Biochemist: A tryptophan sits in a loop at this site on a class I SAM-dependent methyltransferase from Pseudomonadota. How does our 79-residue minibinder meet it?

The target sequence: MSAEPDAQRYFDGLYERSDDPWLLRERWYESRKRALTLAMLPDPHYARAYEPGCATGELTAELAVRCDALLAADLSADAVMLARRRVAHLGNVTIEQRAIPDDWPDGRFDLIVISELAYYLDESQLARLAARLEESLAPGGTIVACHWRQPIEGWPHSGDFVHAQLRARLPLARLSHYQDEDVLLDVWSSNAASVHRREAK

The starting binder: MSEVVKQMGVAWVAIMMIKDLYFKRAYLEAKNKGGDPEIEAELAEARGLIKFFQKDLRDAWTRMKAAQAEEAREAAQNQ

Predicted complex (target, then binder):
């Protein structure tokens, strides 16, 4: 008769091991996902980008090198604190605490990154997210979405579901699409030109 | 912080735990070729924790939906 699983001990143990308690730096899935996300972006540089759900700032730090200004946000005060520490050496990054979609930043963005976030939202929140994305996207701007595909029993939305919902609601061209068994990525833009056509301009 | 936002936070933590445990379970299943009792004990723990957090998710969803319905009723009454 072994002891019952102790979720609190498991949770506490993750924090004691690392300032990256979700192993976002160390897992190959995570580093591969970030590399795919960056490679799929159609422009080499963006004026003002938004990354809601930034967690501990791993993707934030990588995005920053391609942005004049990057705003990132997370619901978790702890995540915000860790992300601020990670990007403290970068002068172009601001990290805020926000609960999307209802607490949405002002202004327009030529890049918005929705990574591992939308499956937390119900259908009405997804509709509001899509509206916020459309309202705040600068002319010719780009939205990239990237989500884990494996179903999670006990939670009704998969990555596939939320990408289908965003596809249906966003009146934007889909520039590219990637999927494998684990991850799904879509890139939408109001500028339908491919990378090669964008460079000719 | 609203109850909807609070339950979104609970769901976020639970999903992060489940994703970590999915990787741990897969690793242990790959190592478990001959029924090593220590590996079997670790698998049982990982599977139990997955079920625990899946319950947290179901509960968080239920609470989030209830809170959203209450907020909608209050908004309608204040018009």
């Amino acid at each position: 008769m072994s002891a019952e699983p102790d979720a609190q001990r498991y949770f506490d143990g993750l924090y004691e091991r690392s300032d990256d308690p979700w192993l976002l730096r160390e897992r190959w899935y995570e580093s591969r996902k970030r590399a795919l996300t960056l490679a799929m972006l159609p422009d080499p540089h963006y004026a003002r980008a938004y990354e809601p759900g930034c967690a501990t700032g791993e993707l934030t730090a990588e995005l920053a090198v391609r942005c004049d200004a990057l705003l990132a946000a997370d619901l978790s005060a702890d995540a915000v604190m860790l992300a601020r520490r990670r990007v403290a050496h970068l002068g172009n990054v601001t990290i805020e605490q926000r609960a999307i979609p209802d607490d949405w930043p002002d202004g327009r963005f030529d890049l918005i990154v929705i990574s591992e976030l939308a499956y937390y939202l119900d259908e009405s929140q997804l509709a509001r997210l899509a509206a916020r994305l459309e309202e705040s996207l600068a002319p010719g701007g780009t939205i990239v979405a990237c989500h884990w595909r494996q179903p999670i029993e006990g939670w009704p939305h998969s990555g596939d579901f939320v990408h289908a919902q965003l596809r249906a609601r966003l009146p934007l061209a889909r520039l590219s699409h990637y999927q494998d068994e684990d991850v799904l990525l879509d890139v939408w833009s109001s500028n339908a030109a491919s990378v090669h056509r964008r460079e000719a301009k | 912080m609203s109850e909807v936002v609070k339950q979104m936070g609970v769901a976020w933590v639970a999903i992060m735990m489940i994703k970590d445990l999915y990787f741990k379970r897969a690793y242990l299943e790959a190592k478990n070729k001959g029924g090593d009792p220590e590996i079997e004990a670790e698998l049982a723990e990982a599977r139990g924790l997955i079920k625990f957090f899946q319950k947290d998710l179901r509960d968080a969803w239920t609470r989030m939906k209830a809170a959203q319905a209450e907020e909608a009723r209050e908004a309608a009454q204040n018009q």

Structural biologist: That is target W155, and both binder helices lie against it. Helix 1 also meets target aromatics such as Y10 and Y120, while helix 2 reaches target D122. All structures and outcomes here come from computation, with nothing measured. Each round modifies the reference, meaning the best design so far.

Biochemist: What comes of M16→I in helix 1, with F52→L and M64→V in helix 2?

Structural biologist: Predicted binding is reduced. Originally, binder M16 rests on target W22 and binder F52 on target A7, while binder M64 only grazes the surface. The variant cannot be placed reliably, and no single substitution can be blamed.

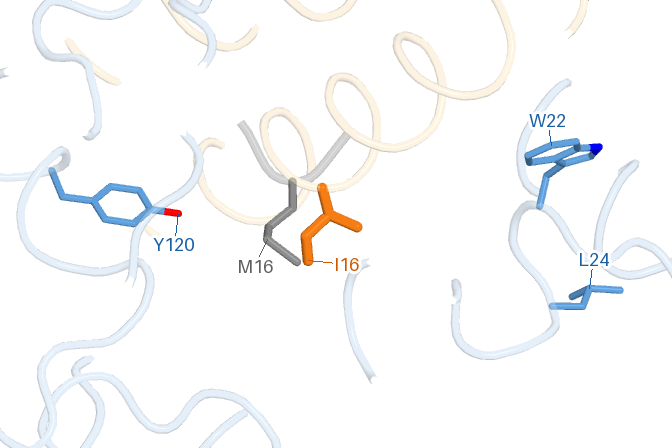
Binder M16→I, with the old side chain gray, the new one orange, and target W22, L24 and Y120 blue. These views use one predicted model apiece and draw its polar contacts as dashes; the text follows the consensus of the predictions, so the two can differ.

Biochemist: And L49→E in helix 2?

Structural biologist: Predicted binding is essentially unchanged, so the reference stays. The leucine touches target P5, A7 and Y10, whereas glutamate finds no lasting partner. Helix 1 contacts shift too, but the leucine's packing appears dispensable.

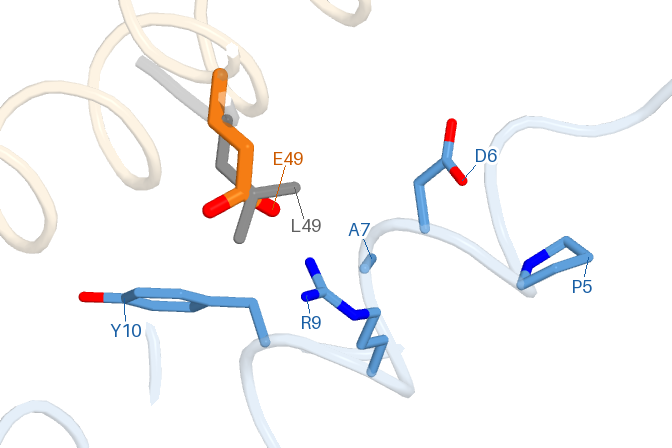
Binder L49→E beside target P5, A7 and Y10.

Biochemist: What about A11→W and K19→N in helix 1?

Structural biologist: They come out far behind in the prediction, with no dependable pose. In the reference, binder K19 forms a salt bridge with target E116 and a hydrogen bond with target Y119. Short, neutral asparagine probably cannot replace it, though tryptophan might also crowd target W155, where the alanine fits.

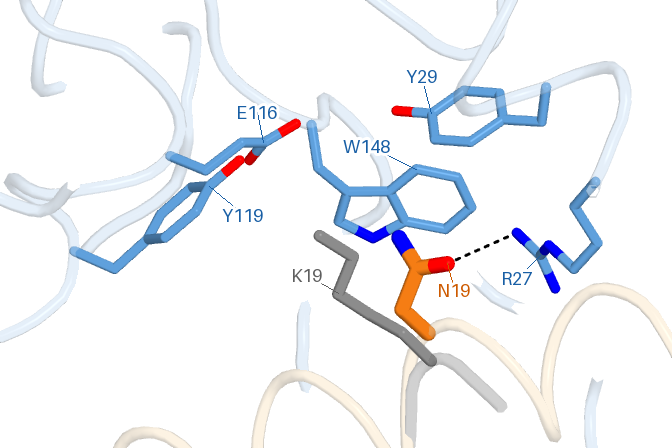
Binder K19→N near target E116, Y119 and W148.

Biochemist: How do L21→M in helix 1 and G48→S in helix 2 fare?

Structural biologist: The prediction is about level, and neither is kept. Methionine only brushes target Y10, where leucine sits snugly, so looser packing seems tolerable. Neither glycine nor serine engages the target much.

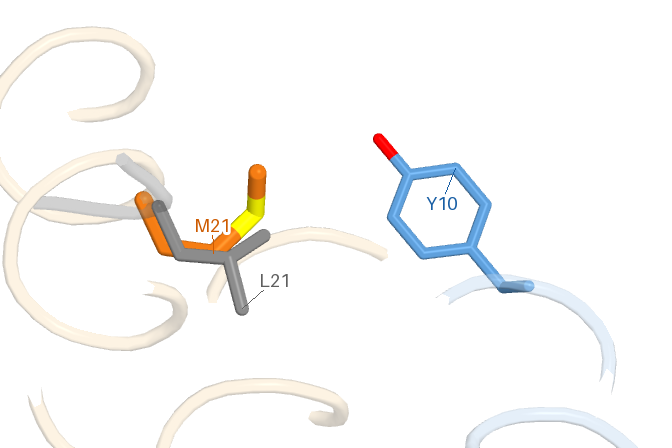
Binder L21→M beside target Y10.

Biochemist: Then I15→E in helix 1, together with M64→N?

Structural biologist: Predicted binding falls, and the binder's placement becomes uncertain. Its I15 nestles among target Y119, Y120, I152 and W155. Burying a charge in that hydrophobic patch is plausibly costly, although the asparagine may contribute.

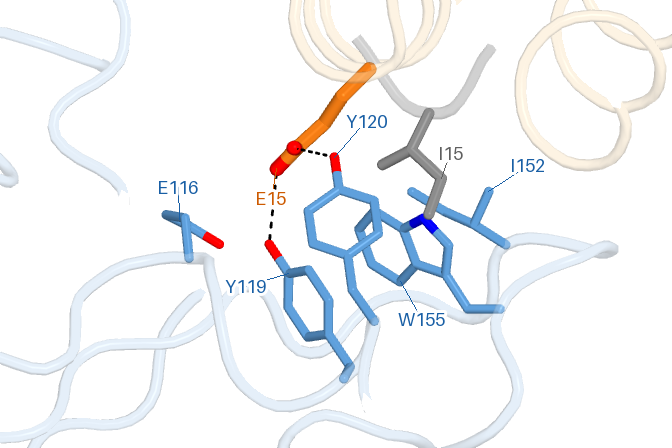
Binder I15→E among target Y119, Y120, I152 and W155.

Biochemist: What does L57→I in helix 2 do?

Structural biologist: It comes out behind in the prediction. Leucine leans on target W155, while the isoleucine variant has no trustworthy pose. Both are hydrophobic and equal in size, so branching nearer the backbone may suit the packing or the helix less well.

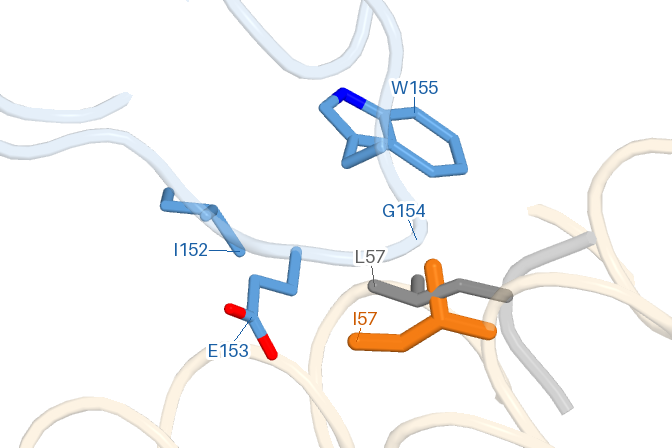
Binder L57→I near target I152 and W155.

Biochemist: And Q54→R, on the same helix?

Structural biologist: Predicted binding holds about steady, so glutamine stays. Arginine keeps the contact with target E153 and adds a salt bridge to it. Binder E45 meanwhile loses its bridge to target R9, perhaps offsetting the gain.

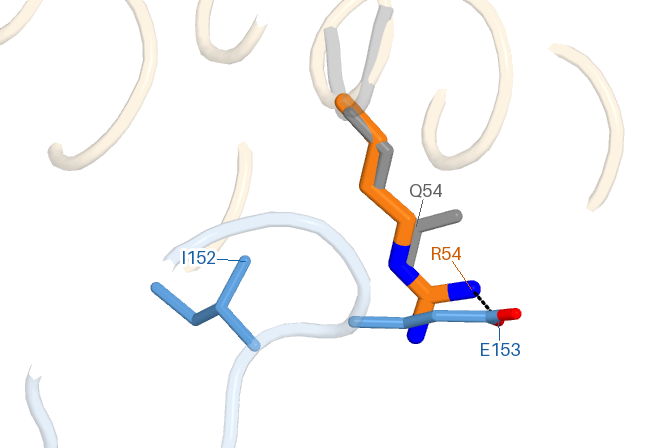
Binder Q54→R beside target I152 and E153.

Biochemist: What happens with L21→E and M64→Y?

Structural biologist: Predicted binding is greatly reduced, and no convincing pose emerges. Unlike the methionine tried earlier, glutamate brings a charge to the position facing the ring of target Y10. That may be the cost, but the bulkier residue at binder position 64 could matter too.

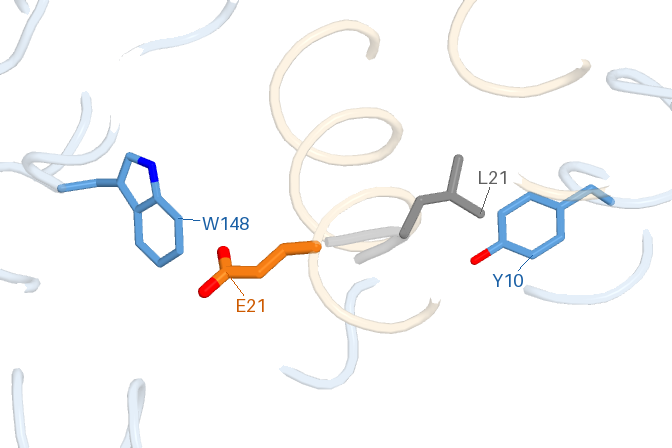
Binder L21→E, overlaid on the earlier design's pose, near target Y10 and W148.

Biochemist: How about F23→N in helix 1?

Structural biologist: This round falls behind in the prediction. Phenylalanine lies against target R27, Y29 and W148, and small, polar asparagine presumably cannot cover that surface. Its own contacts are too uncertain to describe.

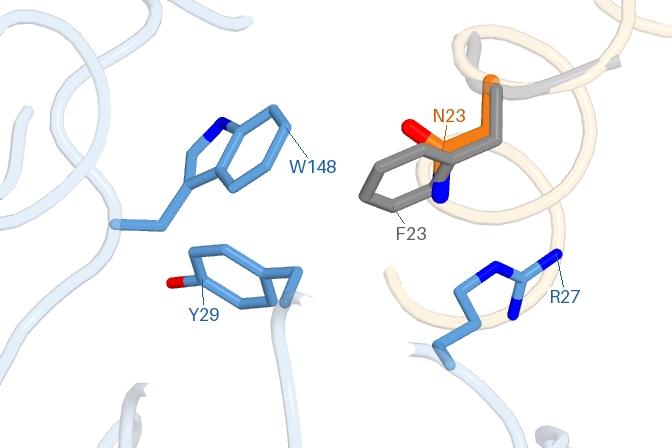
Binder F23→N, overlaid on the earlier design's pose, near target R27, Y29 and W148.

Biochemist: And W12→R in helix 1?

Structural biologist: Predicted binding is improved, making this the new reference. Arginine retains the tryptophan's contact with target Y120 and adds a salt bridge to target D74. A long side chain with a positive tip seems to suit a ring and an acid lying close together.

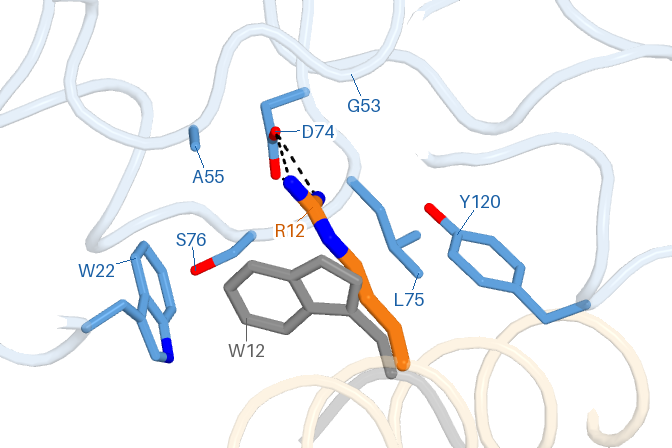
Binder W12→R near target D74 and Y120.

Biochemist: What of V13→F in helix 1, with M64→K and Q68→K in helix 2?

Structural biologist: The trio comes out ahead in the prediction and is carried forward. Where methionine hardly touches, binder K64 bridges to target D122 and hydrogen-bonds to target Q125 and the Y120 backbone. Binder K68 turns glutamine's hydrogen bond with target D122 into a salt bridge and reaches target S124, although binder K65 loses its own bridge. Phenylalanine, like valine, meets target F11. The polar network is a likely contributor, but this round cannot divide the credit.

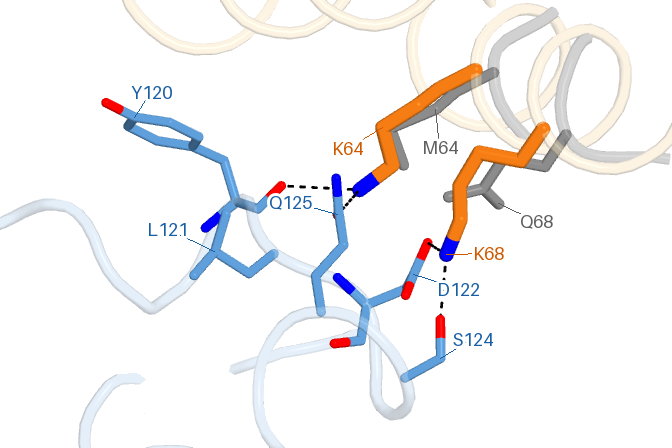
Binder M64→K and Q68→K near target D122, S124 and Q125.

Biochemist: How do K19→I, G48→N and L49→P fare?

Structural biologist: Predicted binding drops sharply, and the binder sits differently. Isoleucine still touches target W148 but lacks the lysine's salt bridges, which in the reference reach target E30 and E116. Neither asparagine nor proline holds a contact, and proline may also distort helix 2.

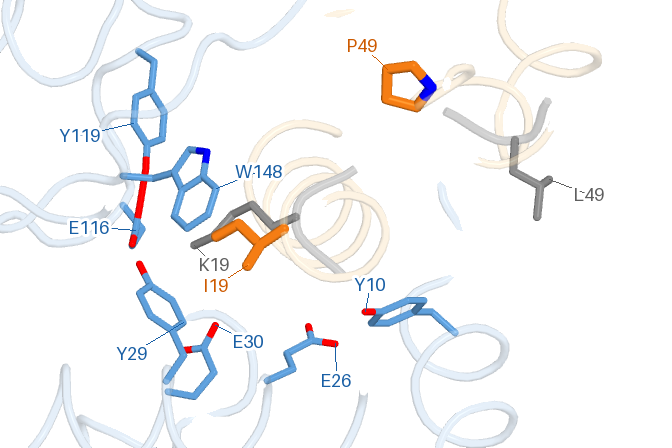
Binder K19→I and L49→P with target Y10, E30, E116 and W148.

Biochemist: What about R12→W with K68→Q?

Structural biologist: Restoring those starting residues reduces predicted binding. Tryptophan still meets target Y120 and glutamine hydrogen-bonds to target D122, but the salt bridges from these positions to target D74 and D122 vanish, again suggesting that charge pairing helps here.

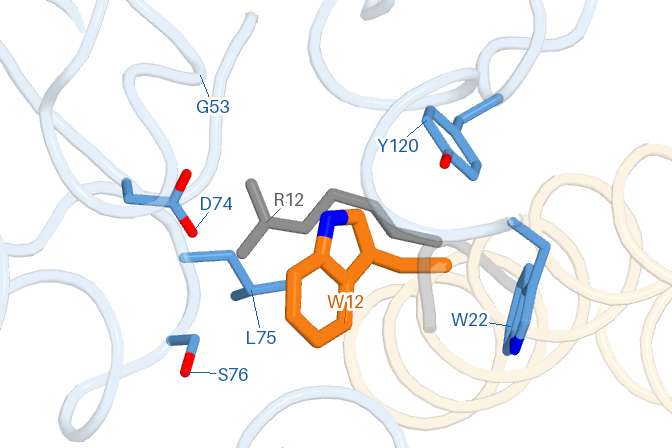
Binder R12→W near target D74 and Y120.

Biochemist: And A11→M in helix 1, with R58→K in helix 2?

Structural biologist: Predicted binding improves, and both join the reference. Methionine settles against target Y120 and W155, which alanine only skims in the preceding reference. Lysine keeps arginine's contact with target G154, adds target W155 and hydrogen-bonds to the backbone of target E153. Either closer fit could explain the gain.

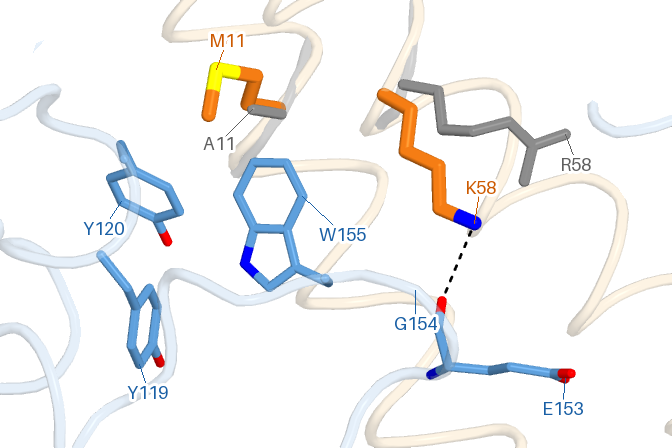
Binder R58→K and A11→M with target Y120, E153, G154 and W155.

Biochemist: What follows from R12→I, plus F52→L and K65→Y in helix 2?

Structural biologist: The prediction puts them behind. Isoleucine touches target L75 and Y120 but cannot pair with target D74, and leucine loses phenylalanine's hold on target P5 and A7. Either loss may count, whereas binder position 65 stays marginal with both side chains.

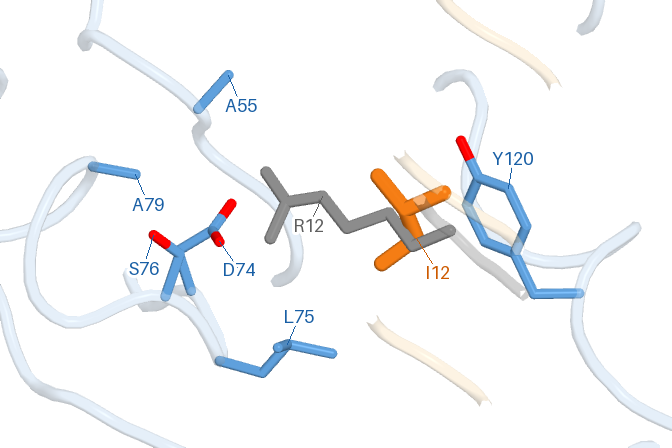
Binder R12→I near target D74, L75 and Y120.

Biochemist: Then I18→L in helix 1, with K64→F?

Structural biologist: Predicted binding is reduced. Leucine meets target I152, as isoleucine does. Phenylalanine still lies against target D122 and Q125 but without lysine's salt bridge and hydrogen bonds, which makes it the likelier cause.

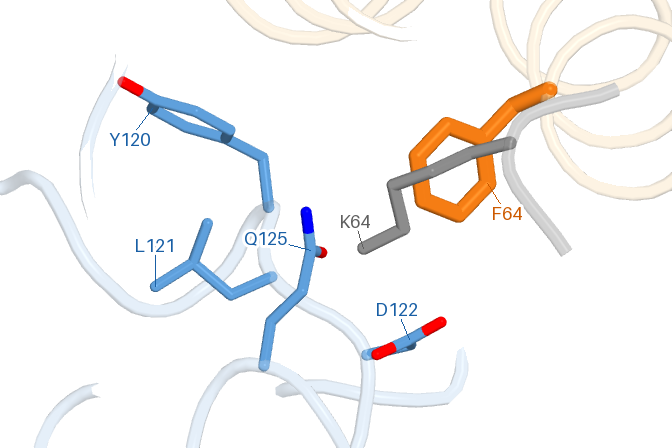
Binder K64→F near target Y120, D122 and Q125.

Biochemist: And K64→W alone?

Structural biologist: It comes out behind in the prediction. Tryptophan also covers target D122 and Q125 without the polar bonds, and binder M11 slips off target Y120 and W155. This isolates the position and suggests that bulk cannot stand in for lysine's charged tip.

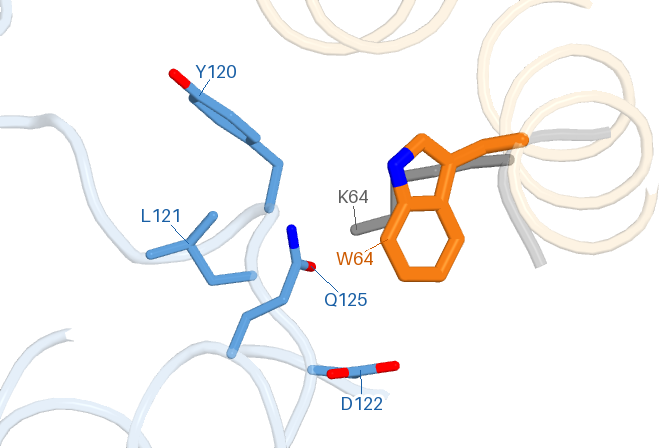
Binder K64→W near target Y120, D122 and Q125.

Biochemist: What do F23→Y and F52→Y do?

Structural biologist: They leave predicted binding about unchanged and are not kept. Binder position 23 exchanges target R27 and Y29 for E26, while binder Y52 retains target A7 but not P5. Keeping the rings may be why the pair is tolerated.

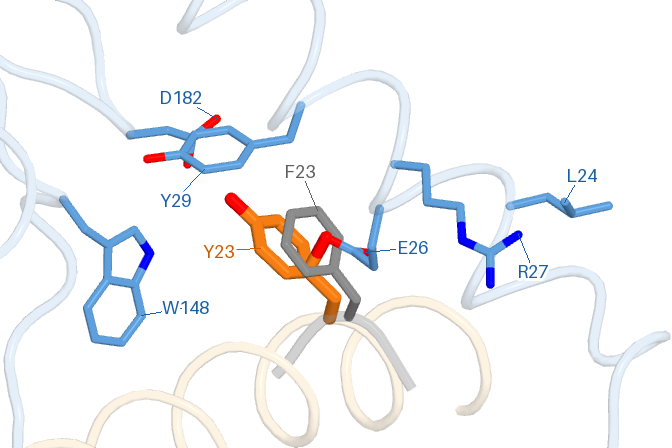
Binder F23→Y near target E26, R27 and Y29.

Biochemist: Which design is best overall?

Structural biologist: The one carrying A11→M, W12→R, V13→F, R58→K, M64→K and Q68→K. It comes out far ahead of the start in the prediction, with a confidently modelled interface.

Its sequence: MSEVVKQMGVMRFAIMMIKDLYFKRAYLEAKNKGGDPEIEAELAEARGLIKFFQKDLKDAWTRKKAAKAEEAREAAQNQ

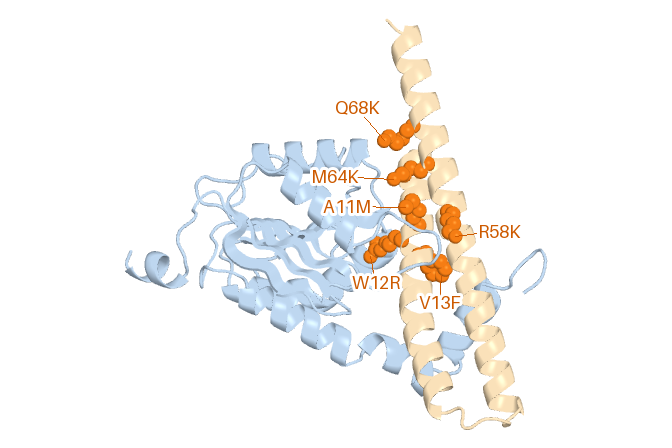
The whole final complex, with the target pale blue, the binder pale orange and side chains that differ from the start as orange spheres.

Biochemist: So what does this target want from a binder?

Structural biologist: The predictions favor long, positive side chains facing particular target acids: binder R12 at target D74, binder K19 at target E30 and E116, and binder K64 and K68 at target D122. Of these, R12 and K64 have support from single substitutions. An added salt bridge is no guarantee, as Q54→R shows.

They also favor hydrophobic cover for the target's aromatics: binder M11, L57 and W61 around target W155, binder I15 against target Y119 and Y120, binder F13, M17 and L21 over target Y10 and F11, and a ring at binder position 23.

They argue against isoleucine at binder position 57, asparagine at 23 and aromatics at 64. Less certainly, because these substitutions come in groups, they discourage acids at binder positions 15 and 21, losing the charge at 12 or 19, and proline within helix 2.